How does a small protein hold a surface that is oily in one place and polar in the next? That was the problem posed by our target, an alpha-ketoglutarate-dependent dioxygenase of the AlkB family from Oceanospirillaceae. Its site offered isoleucines and a phenylalanine to bury, alongside loops whose polar groups would need new partners if they gave up water.

The target sequence was: MATKHLIQLDDSYIEYYRNLLSNTQAQALYRTLNETLDWQQEHIQIFGKTIASPRLQCFYGDLDVAYRYSGRTFIATPWTDTLAKLKHLISSQTGYPFNGVLCNLYRNGQDAMGWHSDNEPELGQNPVIASFSLGETRNFSLRKTKHTKQCLSLPLEHNSLLLMPEGFQSLYQHAVSRSKKNNDARINLTFRMFYN

The starting design, a 79-residue minibinder, was: MSKLLKQFMEVKEKHPEYFQSDRMFDIYVKVVKRIEKDSKGNEELMALFEKLFIYMVTGDEDFDEDKVIKDVEDVIKED

Here is the predicted structure of the unmutated complex.
């Protein structure tokens, strides 16, 4: 069983688990997800221009799970055997019955996600979020809601799980910024409980 | 509501994930309103809007939101 590390913040905390899987399992999982998931790039239309989202995404989950994200309605693709096994492990490890996963591929350091909270209405008012990372280490920055300066930067390592507890998304925002230092890909699997 | 501002609000409705800073949202609105005051559609202000939006979408490591807000406010105040 992976040992959790508690990281205390002014208004909340996060839990961080290193080496959730064996090295062999994590490497195999990375290759399988990279090769088999249905990675799609979103586009933003604004004032006659098209801006490509700086990451690839896909969405898996229980039957009939759906939500709105990036101006689209995502209907969950049924769990693959691989993702279902991981979901079961993470649900067991954390005690939360996750029913969907938003998958993100950061192809290199130019892929990113700006400051946001996971606040989609389908997640309810106080979502618990479990973020599993594979591949390249990327810095995960936190700032308090309504603040502009980060309060923490945490390297999210290969084969690690970050748990953001109930209430966290109303108190903090997070980002994975562009970086000139990163040349390799990162897969992020953000497990969630959808209420629709 | 003006036509350009209405279009902007529709983009926000479709992509709320990129409008998660109230302070940056207020700046976007000010820039859009200023673009509409210029009867010719100011290309420099449109380019500024796009640059600010890209910074918010990507979260540049060196992005200083406070400084950017101040600088933009100074520019649009002078006219």
């Amino acid at each position: 069983m992976a040992t959790k590390h508690l990281i205390q913040l002014d208004d909340s905390y996060i839990e961080y688990y290193r080496n959730l899987l064996s090295n062999t399992q994590a490497q195999a999982l990375y290759r399988t997800l990279n090769e088999t998931l249905d990675w799609q790039q979103e586009h933003i239309q604004i004032f006659g221009k098209t801006i490509a989202s700086p990451r690839l995404q896909c969405f898996y989950g229980d039957l009939d799970v759906a939500y709105r994200y990036s101006g689209r309605t995502f209907i969950a693709t049924p769990w693959t055997d691989t993702l279902a096994k991981l979901k079961h492990l993470i649900s067991s490890q954390t005690g939360y019955p996750f029913n969907g996963v938003l998958c993100n591929l950061y192809r290199n350091g130019q892929d990113a996600m700006g400051w946001h909270s996971d606040n989609e209405p389908e997640l309810g008012q106080n979502p618990v979020i479990a973020s599993f990372s594979l591949g390249e280490t990327r810095n995960f920055s936190l700032r308090k809601t309504k603040h502009t300066k980060q309060c923490l930067s945490l390297p999210l390592e290969h084969n690690s799980l970050l748990l953001m507890p109930e209430g966290f998304q109303s108190l903090y925002q997070h980002a994975v910024s562009r970086s000139k230092k990163n040349n390799d890909a990162r897969i992020n699997l953000t497990f969630r409980m959808f209420y629709n | 509501m003006s036509k350009l501002l209405k279009q902007f609000m529709e983009v926000k409705e479709k992509h709320p994930e990129y409008f998660q800073s109230d302070r940056m949202f207020d700046i976007y609105v000010k820039v859009v309103k200023r673009i509409e005051k210029d009867s010719k559609g100011n290309e420099e202000l449109m380019a500024l809007f796009e640059k600010l939006f890209i910074y918010m979408v990507t979260g540049d490591e060196d992005f200083d939101e406070d400084k950017v807000i101040k600088d933009v406010e100074d520019v649009i105040k002078e006219d």

Every structure and every effect on binding here came from computation, with nothing measured at the bench.

At the outset, binder helices 1 to 3 gathered around target I46 and F47. The binder's first loop reached target M113, H116 and N119, while the loop after helix 3 met target S177. Each candidate added mutations to the best binder so far, which I'll call the template.

Grafting F8Y/E61A onto the starting design greatly loosened its predicted grip. Binder F8 had rested against target F47, whereas tyrosine found no lasting partner, perhaps because its hydroxyl suited that oily spot poorly. Binder E61 had only grazed the target. Farther away, binder E17 and Y18 both came off target M113.

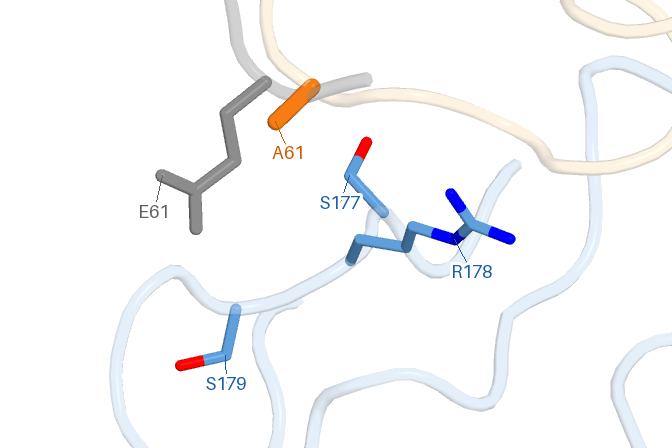
E61A is shown beside target S177, R178 and S179, with the old side chain gray, the new one orange and the target residues blue. Throughout, dashed lines are the polar contacts of just the one model drawn; the text follows the consensus of the predictions, so the two can differ.

Next we examined H15Y/V57M, and predicted binding was enhanced. Histidine had touched target I44 and S70; tyrosine kept I44, reached Y69 and hydrogen-bonded to E42. Methionine preserved valine's backbone bond to target G114 and its contact with P54, while extending to I51 and S53. Longer reach plausibly helped at either position, and the pair entered the template together.

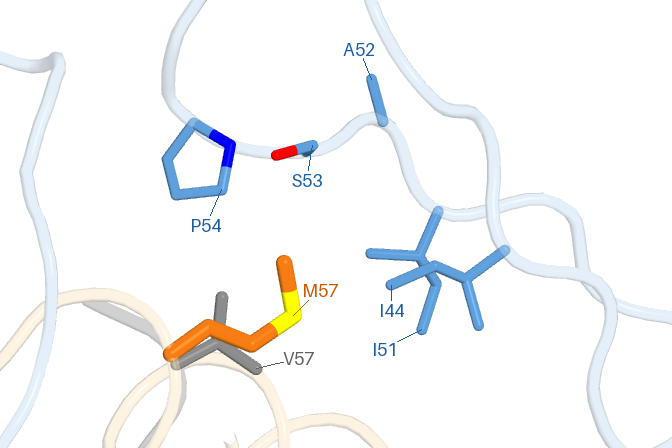
V57M is shown with target I44, I51, S53 and P54.

As for L4M/F8R, it sharply weakened predicted affinity. Binder position 4 let go of target F47, and arginine settled against that ring, which F8 by now only brushed. A charge among nonpolar side chains may have been costly. The hydrogen bonds from binder Y15 to target E42 and from binder Y18 to target R55 also disappeared.

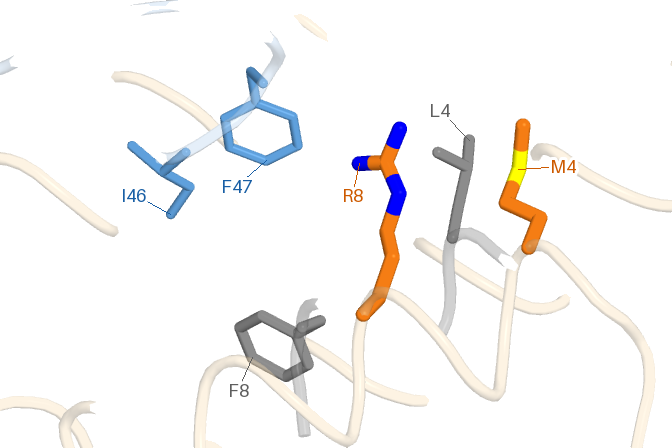
F8R and L4M appear beside target I46 and F47.

After Q7E/M46F, the binder showed a gain in computed affinity. Both original side chains had leaned on target F47, and so did their replacements, but glutamate added a hydrogen bond to its backbone. A carboxylate is a good acceptor for a backbone amide, and phenylalanine offers a broad face to another ring, so either could have contributed. This candidate became the template.

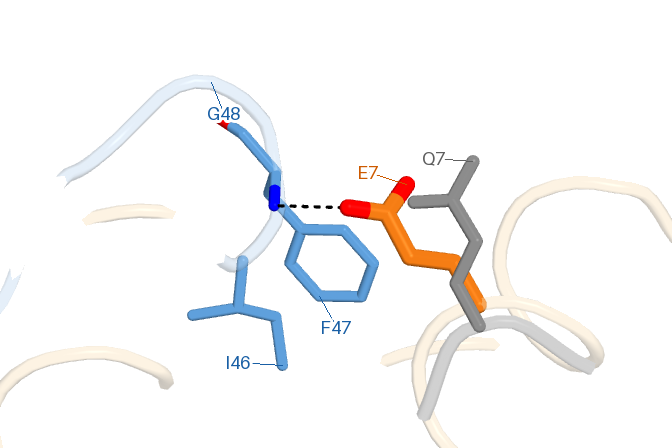
Q7E is drawn with target I46, F47 and G48.

Per the model, binding after L4Y/Q20L moved steeply downward. Tyrosine still touched target F47, as leucine had. Binder Q20, however, had hydrogen-bonded to target S117, N119 and Q173, and L20 retained only the packing against H116. Losing that polar network was a likely cause, though the tyrosine could have shared the blame.

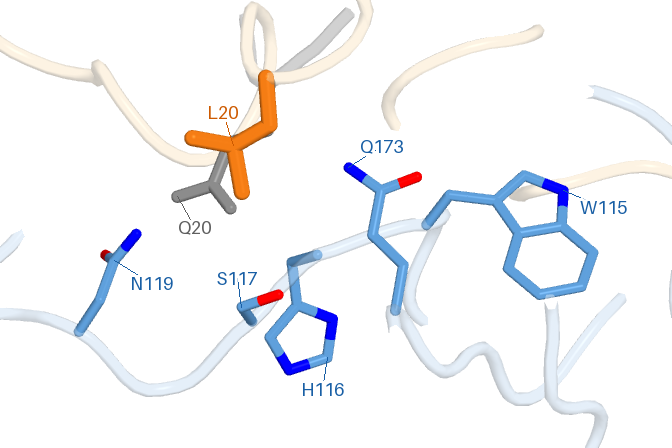
Q20L is shown among target H116, S117, N119 and Q173.

Putting E7I/D60S onto the template loosened its predicted grip. Isoleucine stayed against target F47, but its hydrocarbon side chain could not accept the backbone hydrogen bond, which may explain the loss. Binder position 60 only skimmed target S177 before and after, while binder Q20 lost its bond to target S117.

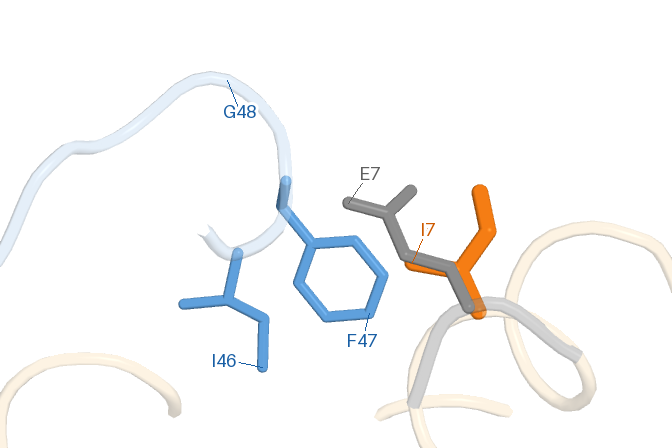
E7I appears next to target I46, F47 and G48.

When L4Y/G59Q was examined, modelled binding was greatly diminished. Binder L4 had touched target F47, and the backbone of binder G59 had bonded to target S177. Neither replacement held a stable contact, and the whole binder sat differently on the target, making a local explanation hard to draw.

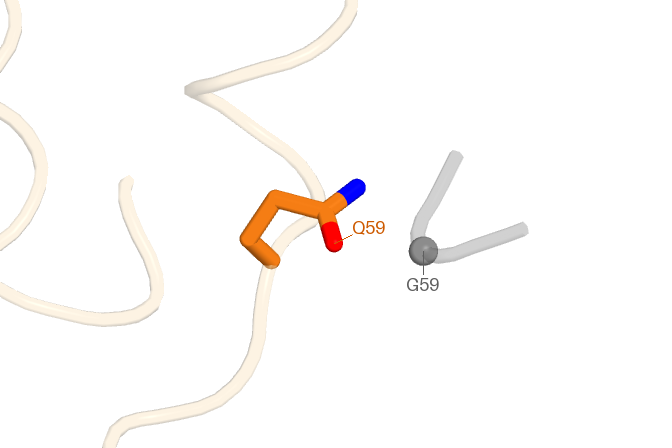
G59Q is shown with the old binder laid onto the new pose and no target residue near enough to draw.

Turning to F8L/G59Q, we found improved predicted affinity. Leucine, like phenylalanine, barely reached target I46 and F47. Glutamine now lay against target W115 and S177, hydrogen-bonding to both, and the backbones of binder T58 and Q59 bonded to that of target R178. Those additions plausibly drove the gain, and both mutations joined the template. Notice that G59Q had just been tried on the same template with the opposite result: its companion mutation mattered.

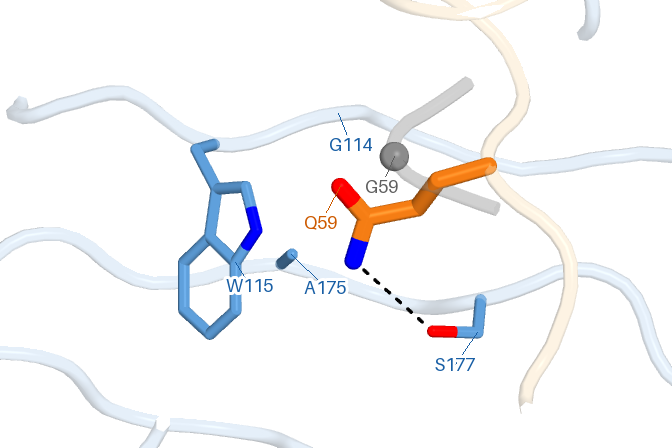
G59Q is drawn with target G114, W115, A175 and S177.

After D22E/A47D, computed affinity was about level with the template, which stayed in place. Binder position 22 gave up its salt bridge to target K146. Position 47, previously out of contact, formed one with target K49, as did binder E50. The gains and losses may simply have cancelled.

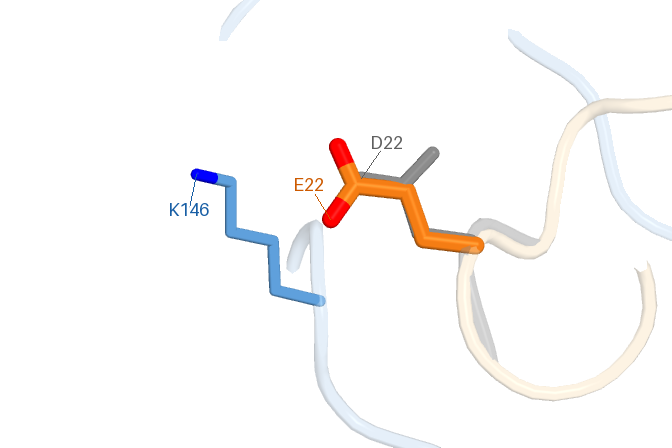
D22E appears beside target K146.

In the model, E13R/E61Q moved binding neither up nor down to any clear degree. Arginine kept glutamate's contact with target S70 and added a hydrogen bond to its backbone, while binder position 61 lost its bond to target S179. This looked like another even exchange, and neither mutation was kept.

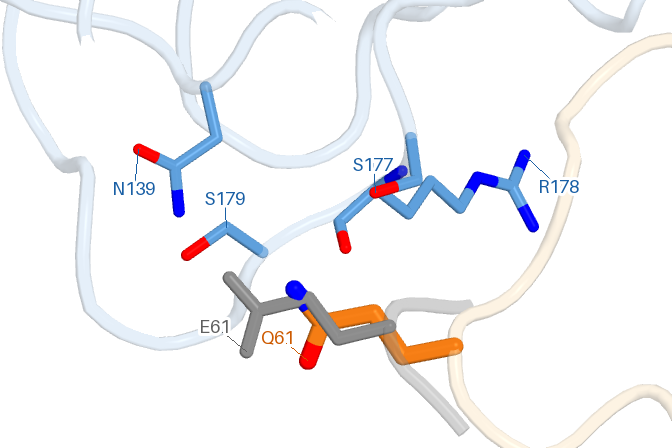
E61Q is shown near target S177, R178 and S179.

Grafting on K14E/Q20R loosened the predicted grip severely. Binder position 14 remained at the margin, near target S70 and R72. Arginine kept all of glutamine's partners and even added a salt bridge to target E120, so the local contacts did not explain the result. One clue was that binder E17 and Y18 again left target M113.

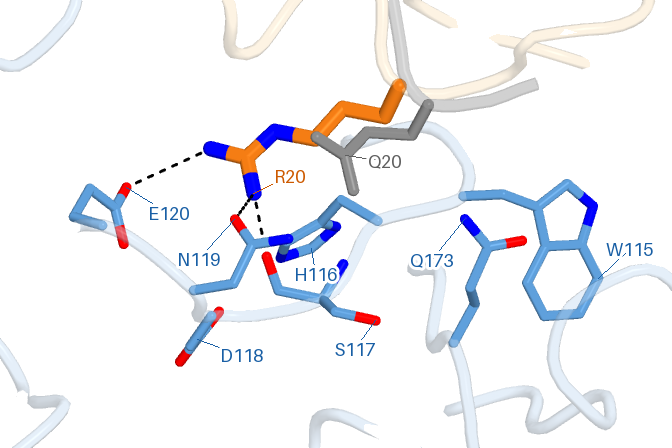
Q20R is drawn among target H116, S117, N119, E120 and Q173.

Then E7M/E61L was examined, and computed binding was much diminished. Methionine touched target F47 without glutamate's bond to its backbone, and leucine traded a hydrogen bond with target S179 for packing against S177. Nonpolar contact was apparently a poor substitute, although the binder's first loop also lost its hold on target M113 and S117.

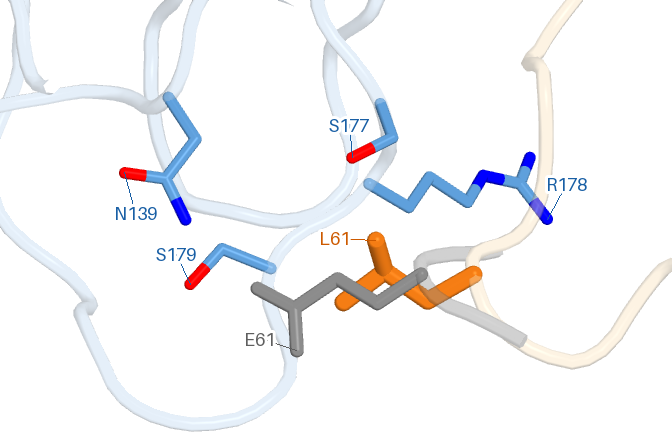
E61L appears with target S177, R178 and S179.

As for V11T/E17I, it left predicted affinity essentially as it was. Threonine, similar in shape to valine, still met target I46. Isoleucine kept glutamate's contact with target M113 and added H116. Binder Y18 left target M113 but bonded to E42, and binder Q20 lost target N119. The template did not change.

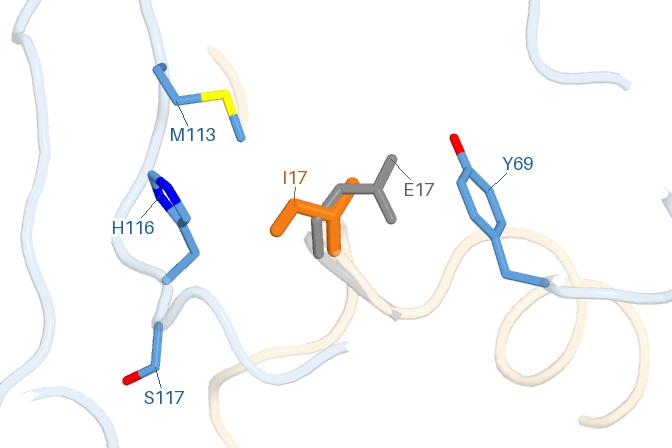
E17I is shown beside target Y69, M113 and H116.

After F49L/M56L, the binder showed a loss in modelled affinity. Binder F49 had spanned target I46 and F47, but the smaller leucine reached only F47, and binder V32 slipped off that ring. Binder position 56 had little contact either way, so thinner packing around this oily patch seemed the likelier cause.

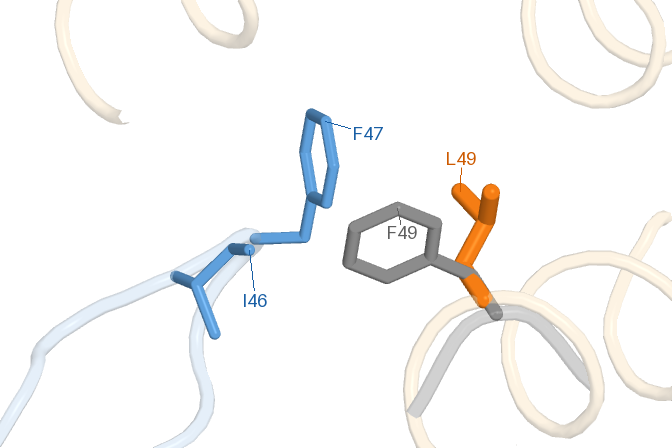
F49L is drawn against target I46 and F47.

Per the model, Q59A/E65I sent binding far downward. Alanine still touched target W115 and S177, but glutamine's hydrogen bonds were gone. Isoleucine lost both the salt bridge to target R143 and the contact with T148. Either loss could have mattered, and the binder's first loop also withdrew from target M113 and H116.

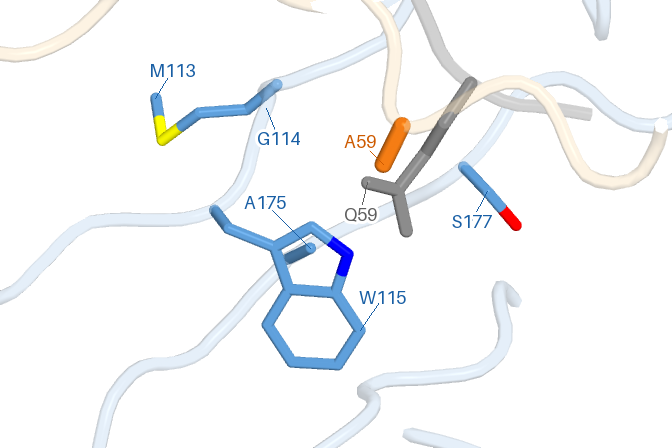
Q59A appears with target G114, W115, A175 and S177.

Adding Y18Q/E50N to the template loosened its predicted grip. Tyrosine had lain against target I44 and M113 while hydrogen-bonding to R55; glutamine kept only I44. Binder position 50 hardly engaged target K49 in either form, which suggested that the missing tyrosine mattered more.

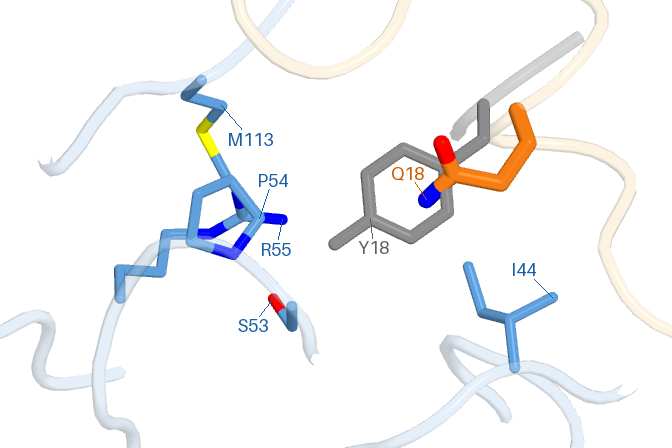
Y18Q is shown among target I44, R55 and M113.

The best design therefore carried Q7E/F8L/H15Y/M46F/V57M/G59Q. It was predicted to bind far better than the starting design, with a confidently modelled interface.

Its sequence was: MSKLLKELMEVKEKYPEYFQSDRMFDIYVKVVKRIEKDSKGNEELFALFEKLFIYMMTQDEDFDEDKVIKDVEDVIKED

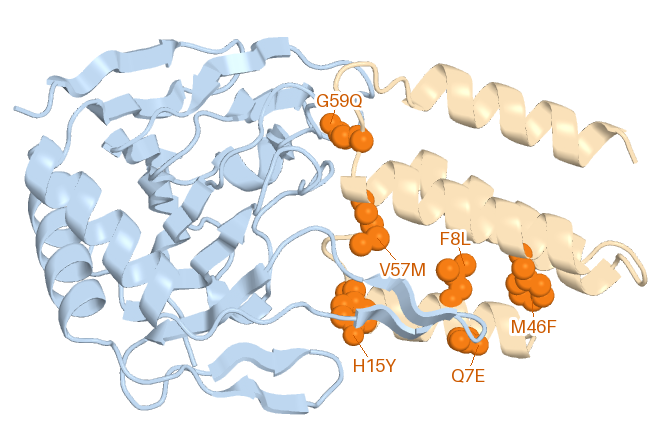
The final complex is shown with the target pale blue, the binder pale orange and the side chains that differ from the start as orange spheres.

So what did this target want? Because mutations came in pairs, the preference at any one position remained an inference. The predictions favored a hydrophobic enclosure for target I46 and F47, built from binder L4, V11, V32, F46 and F49, with an acceptor such as E7 to meet the target backbone. Beside it, binder F53 and a long nonpolar side chain at 57 covered target I44 and I51. Tyrosines at binder positions 15 and 18 suited the boundary, resting on target I44 while bonding to E42 and R55.

On the polar side, the predictions favored glutamine at binder position 20, facing target S117 and N119, and at 59, facing target W115 and S177. An acid at binder position 65 paired with target R143.

They disfavored candidates that replaced binder L4, put tyrosine or arginine at 8, shrank the aromatic residues at 18 or 49, or exchanged hydrogen-bonding side chains for nonpolar ones. An extra salt bridge did not guarantee a gain, and every candidate in which binder positions 17 and 18 both left target M113 fared worse. Above all, the predictions favored covering the oily patch while keeping the polar groups around it paired.